# Designing a minibinder against a bacterial DUF1330 protein

The target is a bacterial DUF1330 domain-containing protein.

Target sequence: MMSGYVIFNIKITNPENYKEYIEKVKPVAEKFGAEYIVRGGEFELIEGNWEHPRTIVIKFPSYEKAQEWYNSEEYKPIKKIRLDNAISNGIIIKGE

Starting minibinder: QNLSPEEKRKEGEKILRQLERALKEEKPSKEVAQELIQIGMENMREYGKEGEREFLQVVKEYLS

Modelled complex:
């Protein structure tokens, strides 16, 4: 069974509104088996471009579970809060 | 994004003021507040420390 990962690179543009995302996202993601591996923090750019200051790495039990979470009705209104109050790049990627 | 130094200062200070309001007026849980504080530290690393003193004072008051 191979893990799935979601990686976000985020610039928060309205932290007051973004607070609700922070409050709501973890409990919902955990229902899909999510484990937060990285939630922001200091990083070093070692090559290329890493556009935004905040990096999130979330591990899921599978690639399919990550997809299910991202596309779930439970996450949909929470996702909107992030999209309205941040600029983000994101991927879902298969682990080994 | 290639912001001028002045634009970075303005953007950074704007974000810190919003974080202060979120901490001071909405009284988030300890876990949420710690993440907001971390976001403030990340912001200062990228955009400079304009407004740092005021932000850290609000953080201190929240934690007291």
């Amino acid at each position: 069974m191979m893990s799935g990962y979601v990686i976000f690179n985020i610039k928060i543009t309205n932290p007051e509104n973004y607070k609700e995302y922070i409050e709501k996202v973890k409990p919902v993601a955990e229902k899909f088996g999510a484990e937060y591996i990285v939630r922001g923090g200091e990083f070093e750019l070692i090559e290329g471009n890493w556009e935004h200051p905040r990096t999130i790495v979330i591990k899921f039990p599978s690639y399919e579970k990550a997809q299910e979470w991202y596309n779930s009705e439970e996450y949909k209104p929470i996702k909107k809060i992030r999209l309205d109050n941040a600029i983000s790049n994101g991927i879902i990627i298969k682990g080994e | 994004q290639n912001l001028s130094p002045e634009e970075k200062r303005k953007e950074g200070e704007k974000i810190l003021r919003q974080l202060e309001r979120a901490l001071k007026e909405e009284k988030p849980s300890k876990e949420v507040a710690q993440e907001l504080i971390q976001i403030g530290m990340e912001n200062m690393r990228e955009y400079g420390k304009e407004g740092e003193r005021e932000f850290l004072q609000v953080v201190k008051e929240y934690l007291s």

All structures here are computer models, and every binding outcome is predicted from them rather than measured.

## 1. I39D

After I39D, the binder shows a predicted loss in affinity relative to the starting design, which remains the incumbent, or best design so far. Ile39, on the binder's second helix, rests against the target's Ile12 and Arg54. Aspartate might in principle pair with the arginine, but the variant cannot be placed reliably on the target. The likely cost is that of putting a carboxylate, which prefers water, beside the nonpolar Ile12.

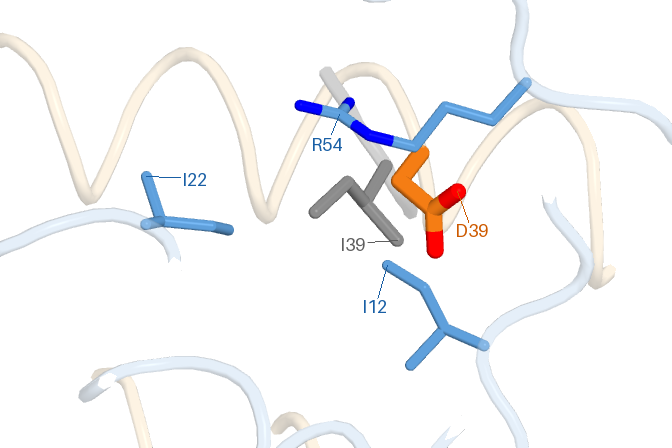
I39D with the old side chain in gray, the new one in orange, and the target's Ile12, Ile22 and Arg54 in blue. The close-ups each come from a single predicted structure, whose polar contacts are dashed; some don't hold up in repeat predictions, and the text doesn't count them.

## 2. V32F

Built from the incumbent, the V32F variant is predicted to be much the weaker binder. Val32, on the second helix, fits against Ile22 and Glu23 of a target helix. Phenylalanine is also hydrophobic, yet no convincing bound arrangement emerges. Its ring is probably too large for the place where the two helices meet.

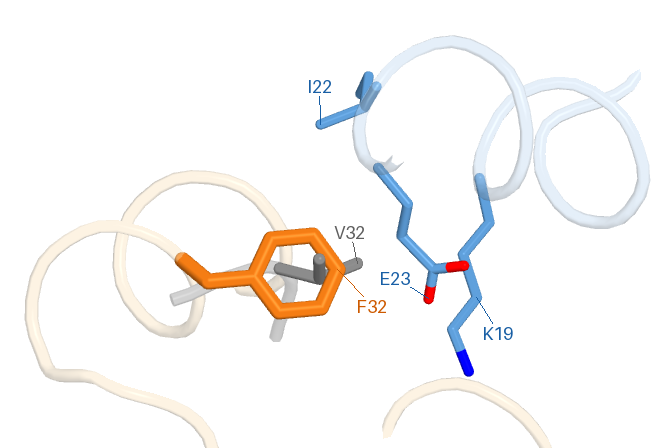
V32F beside the target's Lys19, Ile22 and Glu23.

## 3. I39W, E42Q and E46Y

Here I39W, E42Q and E46Y are examined together, and predicted binding is essentially unaffected. All lie on the second helix. Trp39 keeps the contact with the target's Ile12 and trades Arg54 for Pro15. Gln42 gives up glutamate's salt bridge to the target's Arg54 and hydrogen-bonds to the backbone of Gly40 instead of Gly41. Tyr46 loses touch with the target's Pro53, which the binder's Asn43 now meets. Gains and losses may cancel, and the incumbent stays.

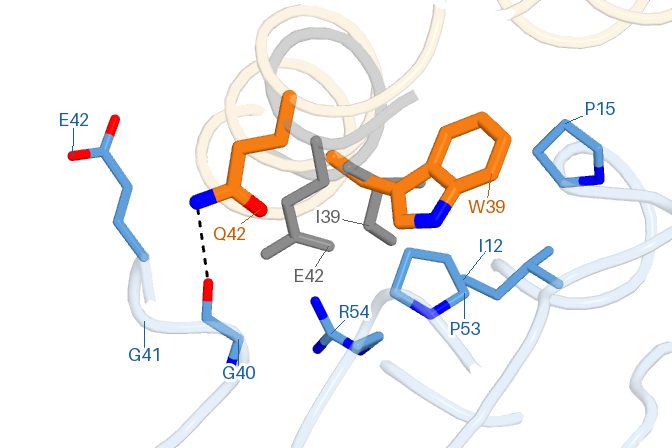
E42Q and I39W with the target's Ile12, Pro15, Gly40, Gly41 and Arg54.

## 4. E11K

After E11K, the modelled interface is plausibly less stable. Glu11, on the binder's first helix, only grazes the target's Lys11, but the lysine variant has no dependable placement. Charges act at a distance, so turning a possible attraction into repulsion could matter even at the rim of the interface.

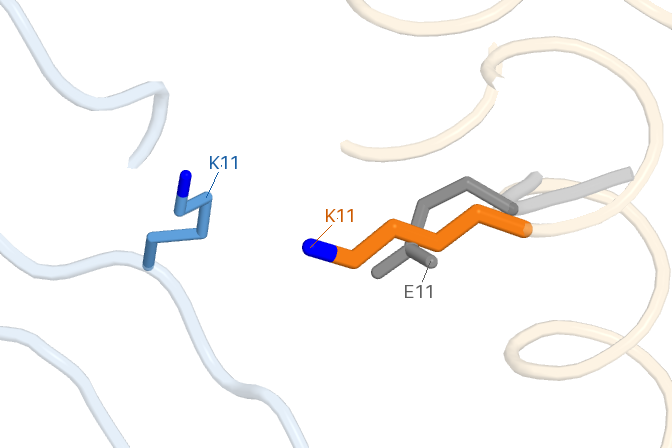
The binder's E11K mutation near the target's Lys11.

## 5. Q1M, E42L and Y47N

Compared with the incumbent, the design carrying Q1M, E42L and Y47N is judged about equivalent in predicted binding and is not kept. The binder's N-terminal Gln1 and second-helix Tyr47 merely brush the target's Lys11, and their replacements make no lasting contact. Leu42 still leans on the target's Arg54 but forfeits the salt bridge, along with the hydrogen bond to Gly41. A new salt bridge between the binder's Arg45 and the target's Glu42 may compensate.

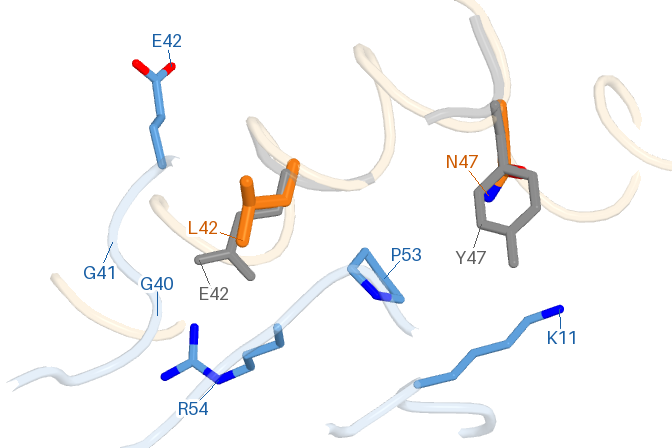
E42L and Y47N with the target's Lys11, Gly41, Glu42 and Arg54.

## 6. I15S

In summary, I15S is predicted to be a neutral change, so the incumbent stands. Ile15, on the first helix, lies against the target's Thr13 and Pro15, whereas the small, polar serine scarcely reaches Pro15. The isoleucine's packing apparently contributes little.

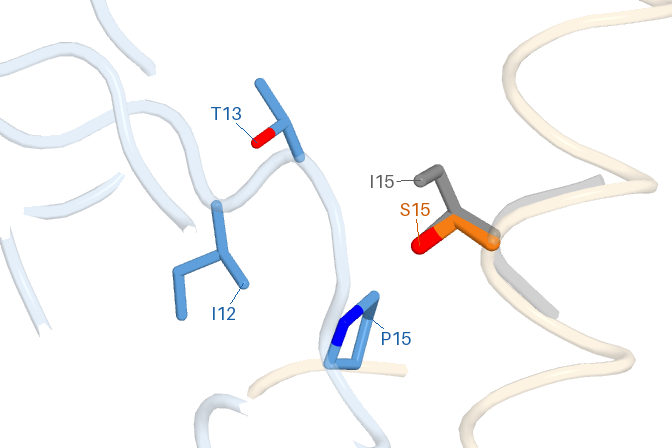
I15S beside the target's Ile12, Thr13 and Pro15.

## 7. E35K

After E35K, the binder shows a large loss in predicted affinity relative to the incumbent. Glu35, on the second helix, touches the target's Ile22 and forms salt bridges with both Arg39 and Arg54. Lysine would remove both bridges and point a positive charge at the arginines, which probably explains why no credible complex is found.

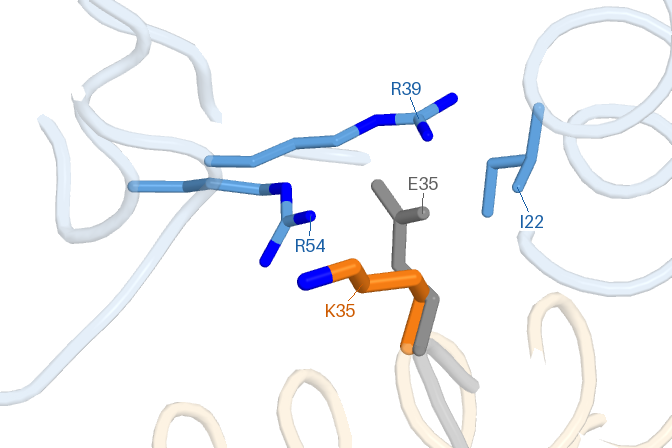
E35K with the target's Ile22, Arg39 and Arg54.

## 8. Q38F

The Q38F variant is predicted to bind neither more strongly nor more weakly than the incumbent, and is set aside. Gln38, on the second helix, covers the target's Gly40 and hydrogen-bonds to Arg54; phenylalanine cannot form that bond and only skims the arginine. Elsewhere some packing is lost, while the binder's Asn43 bonds to the target's Ile12 backbone and its Glu46 pairs with the target's Lys11, perhaps restoring the balance.

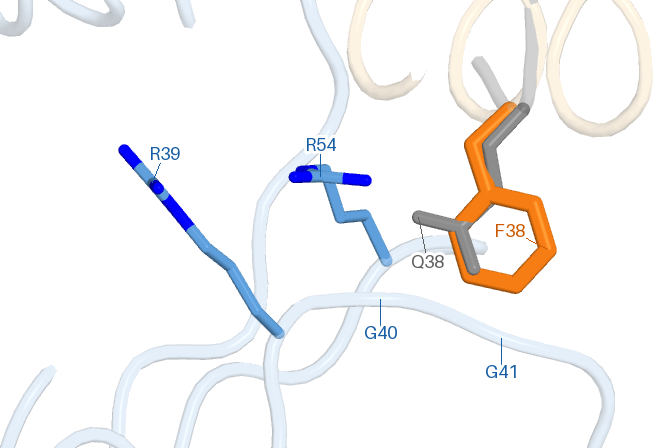
Q38F near the target's Arg39, Gly40, Gly41 and Arg54.

## 9. R21A, Q38M and I39L

Here R21A, Q38M and I39L are examined, and predicted binding is greatly diminished. Alanine cannot keep the salt bridge from first-helix Arg21 to the target's Glu16. Methionine lacks the amide with which Gln38 engages the target's Arg54, and leucine reshapes the surface offered to the target's Ile12. No trustworthy complex results, and the loss cannot be assigned to any one mutation.

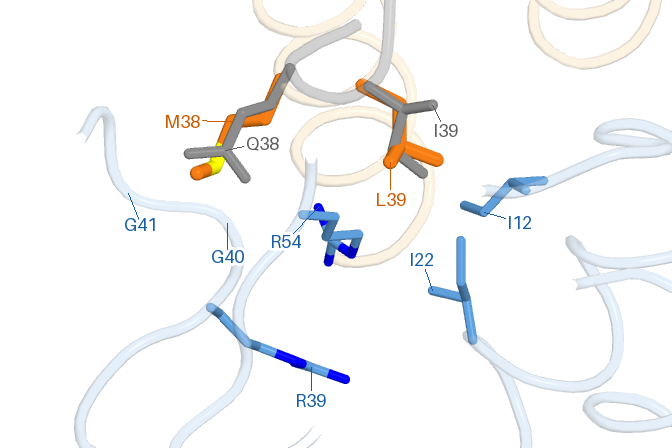
I39L and Q38M with the target's Ile12, Ile22, Gly40 and Arg54.

## 10. Q18W

After Q18W, the modelled interface is plausibly far less stable. Gln18, on the first helix, sits against the target's Pro15. Aromatic rings often stack well on proline, but this variant finds no well-defined position on the target. There may be too little room for a rigid indole.

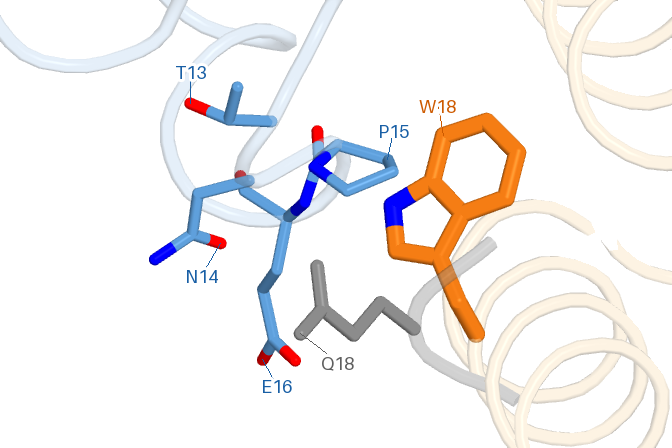
Q18W beside the target's Thr13, Asn14, Pro15 and Glu16.

## 11. R21K, Q38E and R45K

Weighed against the incumbent, the design with R21K, Q38E and R45K is judged worse in predicted binding. The binder's Arg21 pairs with the target's Glu16, and its Arg45 touches the target's Glu42. Lysines keep the charge but lack the broad guanidinium group, while Glu38 brings a negative charge toward the target's Arg54. The bound arrangement is uncertain, so contacts cannot show which of these seemingly mild mutations is costly.

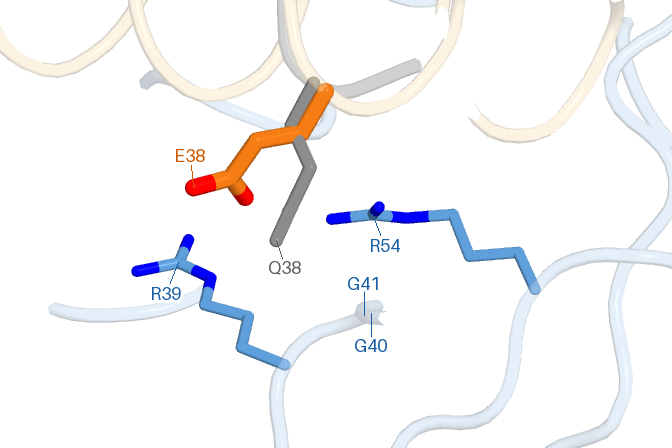
Q38E near the target's Arg39, Gly40, Gly41 and Arg54.

## 12. Q1F, Q18F and L36K

Taken together, Q1F, Q18F and L36K are a large predicted setback. The binder's Gln1 is peripheral, but Phe18 again sets a ring by the target's Pro15, and Lys36 puts a charge where second-helix Leu36 meets the target's hydrophobic Ile22. Either could explain the lack of a reliable complex, though neither is isolated here.

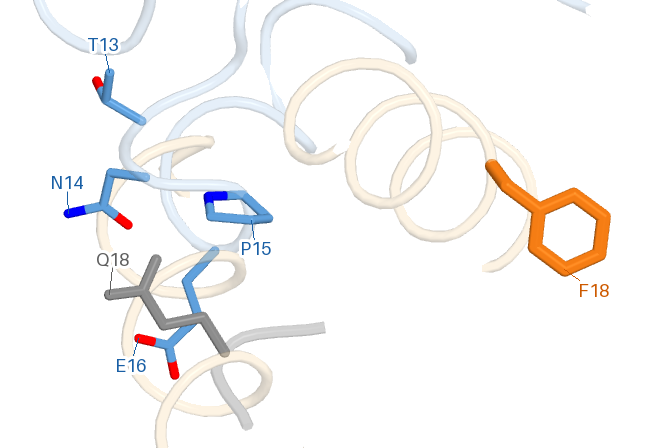
Q18F, with the variant laid onto the earlier design's pose, beside the target's Thr13, Asn14, Pro15 and Glu16.

## 13. E31D

After E31D, the binder shows parity in predicted affinity with the incumbent, which is retained. Glu31, on the second helix, forms a salt bridge with the target's Lys26. Aspartate, one methylene shorter, holds no persistent contact. The bridge seems dispensable, as surface ion pairs often are.

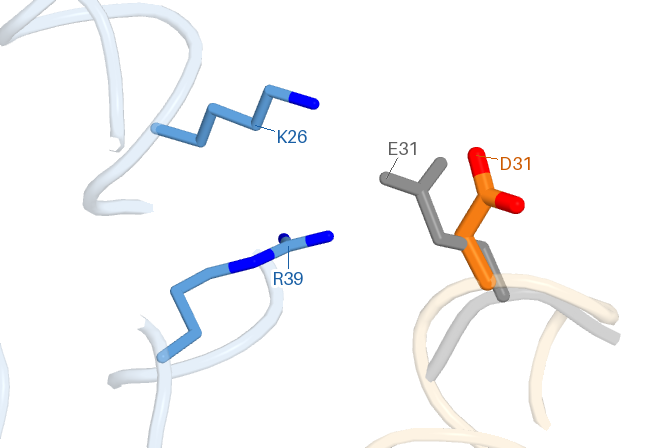
E31D with the target's Lys26 and Arg39.

## 14. L3M

Built from the incumbent, the L3M variant is predicted to be the stronger binder and takes its place. Neither leucine nor methionine, in the binder's N-terminal loop, stays in touch with the target. Elsewhere, the binder's Asn43 gains a hydrogen bond to the target's Ile12 backbone and its Glu46 a salt bridge to the target's Lys11, while some packing disappears. The contacts do not explain how position 3 exerts its effect.

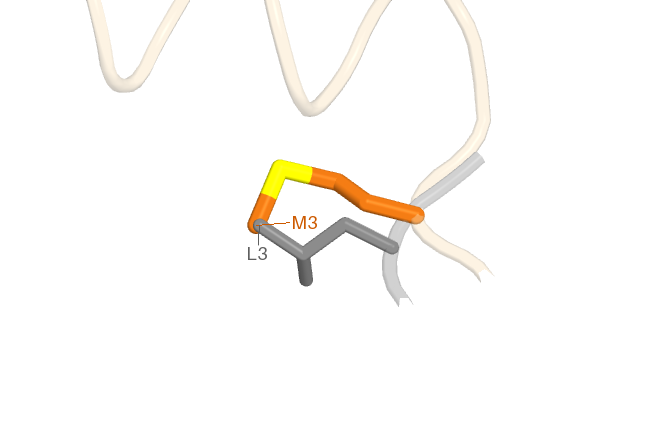
L3M, with the old binder laid onto the new pose and no target residue close enough to draw.

## 15. I39D

Here I39D is examined in the design carrying Met3, and predicted binding is sharply diminished. The incumbent's Ile39 nestles among the target's Ile12, Tyr18, Ile22 and Arg54. With aspartate, the binder again has no clear placement. This largely nonpolar site appears to reject a short, charged side chain despite the nearby arginine.

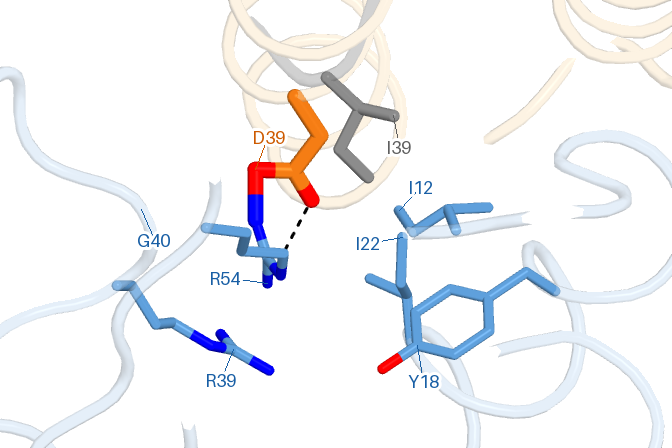
I39D among the target's Ile12, Tyr18, Ile22 and Arg54.

## 16. N43Q

After N43Q, the modelled interface is plausibly more stable, and the mutation joins L3M in the incumbent. Asn43, on the second helix, hydrogen-bonds to the backbone of the target's Ile12. Glutamine preserves that bond and also settles against the target's Lys11, Ile12 and Pro53. Its extra methylene seems to add packing without sacrificing the amide's partner. The binder's Glu11 also gains a salt bridge to the target's Lys11.

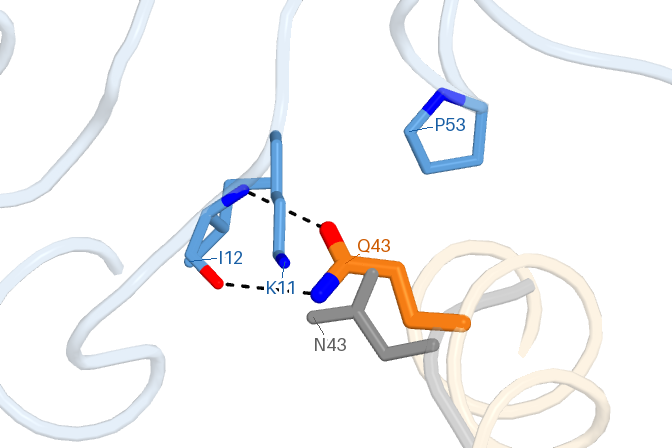
N43Q with the target's Lys11, Ile12 and Pro53.

## 17. E42L

Set against the incumbent, the E42L variant is judged worse in predicted binding. The binder's Glu42 hydrogen-bonds to the target's Gly41 backbone and pairs with Arg54; leucine offers only contact with Pro53. The binder's Arg45 again gains a bridge to the target's Glu42, but its Glu11 loses the one to the target's Lys11. Since designs 3 and 5 replace this glutamate without net cost, its value probably depends on the surrounding sequence.

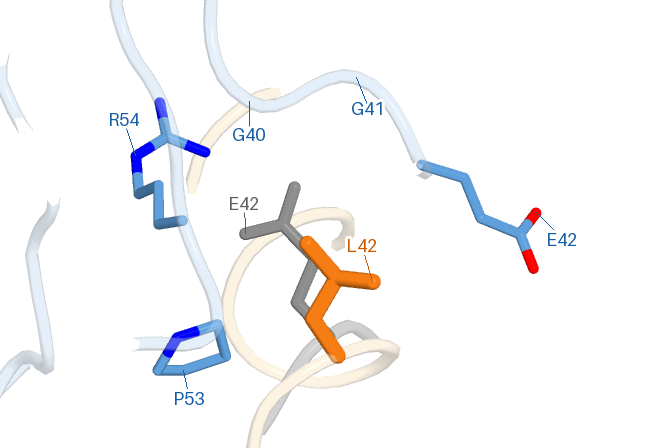
The binder's E42L mutation with the target's Gly41, Glu42, Pro53 and Arg54.

## 18. I15Y, Q18M and E26K

In sum, I15Y, Q18M and E26K are a predicted improvement, and all three enter the incumbent. Tyr15 retains isoleucine's contacts with the target's Thr13 and Pro15, and adds packing and a backbone hydrogen bond at Ile12. Met18, like the glutamine before it, lies along the target's Asn14, Pro15 and Glu16. In the binder's loop, Lys26 exchanges a salt bridge to the target's Lys19 for a backbone hydrogen bond, and the binder's Ala22 and Glu25 form similar bonds. One negative charge leaves the vicinity of the target's Glu16, although the binder's Glu25 now approaches it. This design alone cannot apportion the credit.

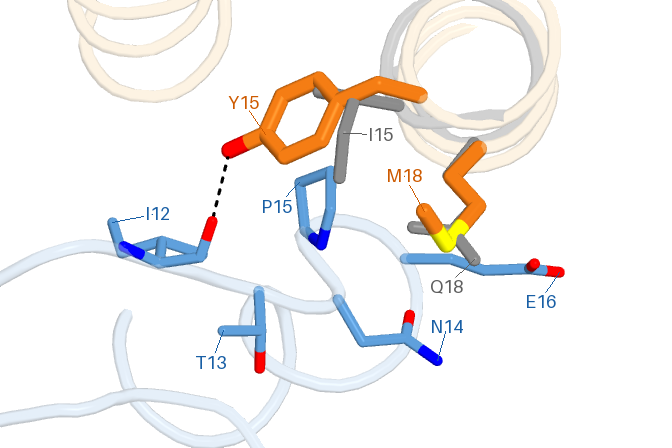
Q18M and I15Y with the target's Ile12, Thr13, Asn14, Pro15 and Glu16.

## 19. Y15I

After Y15I, the binder shows a large loss in predicted affinity relative to the incumbent, so tyrosine stays. Isoleucine still touches the target's Thr13 and Pro15 but loses both interactions with Ile12. The backbone bonds from the binder's Ala22 and Glu25 to the target's Lys19 also vanish. This reversal isolates Tyr15 as important in this design, and fits the earlier parity of serine and isoleucine, neither of which engages the target's Ile12.

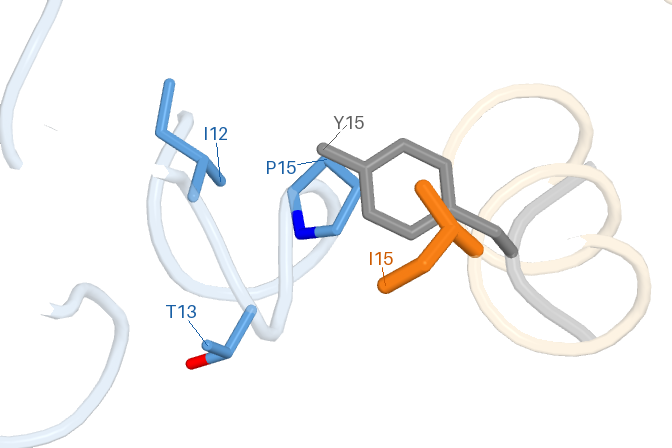
Y15I beside the target's Ile12, Thr13 and Pro15.

## What the target asks of a binder

The best design overall is design 18, carrying L3M, I15Y, Q18M, E26K and N43Q. It is predicted to bind far better than the starting design, and its interface is modelled with confidence.

Final sequence: QNMSPEEKRKEGEKYLRMLERALKEKKPSKEVAQELIQIGMEQMREYGKEGEREFLQVVKEYLS

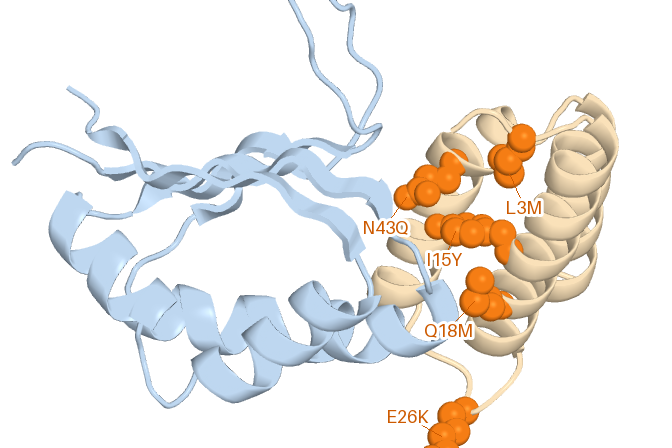
The final complex, with the target in pale blue, the binder in pale orange and the side chains that differ from the start as orange spheres.

The predictions favor an aliphatic center on the binder's second helix, where Val32, Leu36 and Ile39 cover the surface around the target's Ile12, Tyr18 and Ile22. Beside it they favor acidic side chains: Glu35 facing the target's Arg39 and Arg54 and, less consistently, Glu42 facing the target's Arg54 and Gly41.

They also favor side chains long enough both to pack against the target's Ile12 and to hydrogen-bond to its backbone, as the binder's Tyr15 and Gln43 do. Flexible glutamine or methionine suits binder position 18. Arg21 supplies a salt bridge to the target's Glu16, though it is never tested alone, and the binder's Met3 is preferred for reasons the contacts leave open.

The predictions disfavor aspartate at binder position 39, lysine at 11 or 35, and bulky aromatic rings at 18 or 32; a charge at 36 is suspect but not isolated. Positions 31 and 38 appear more forgiving, accepting aspartate and phenylalanine respectively with little predicted change.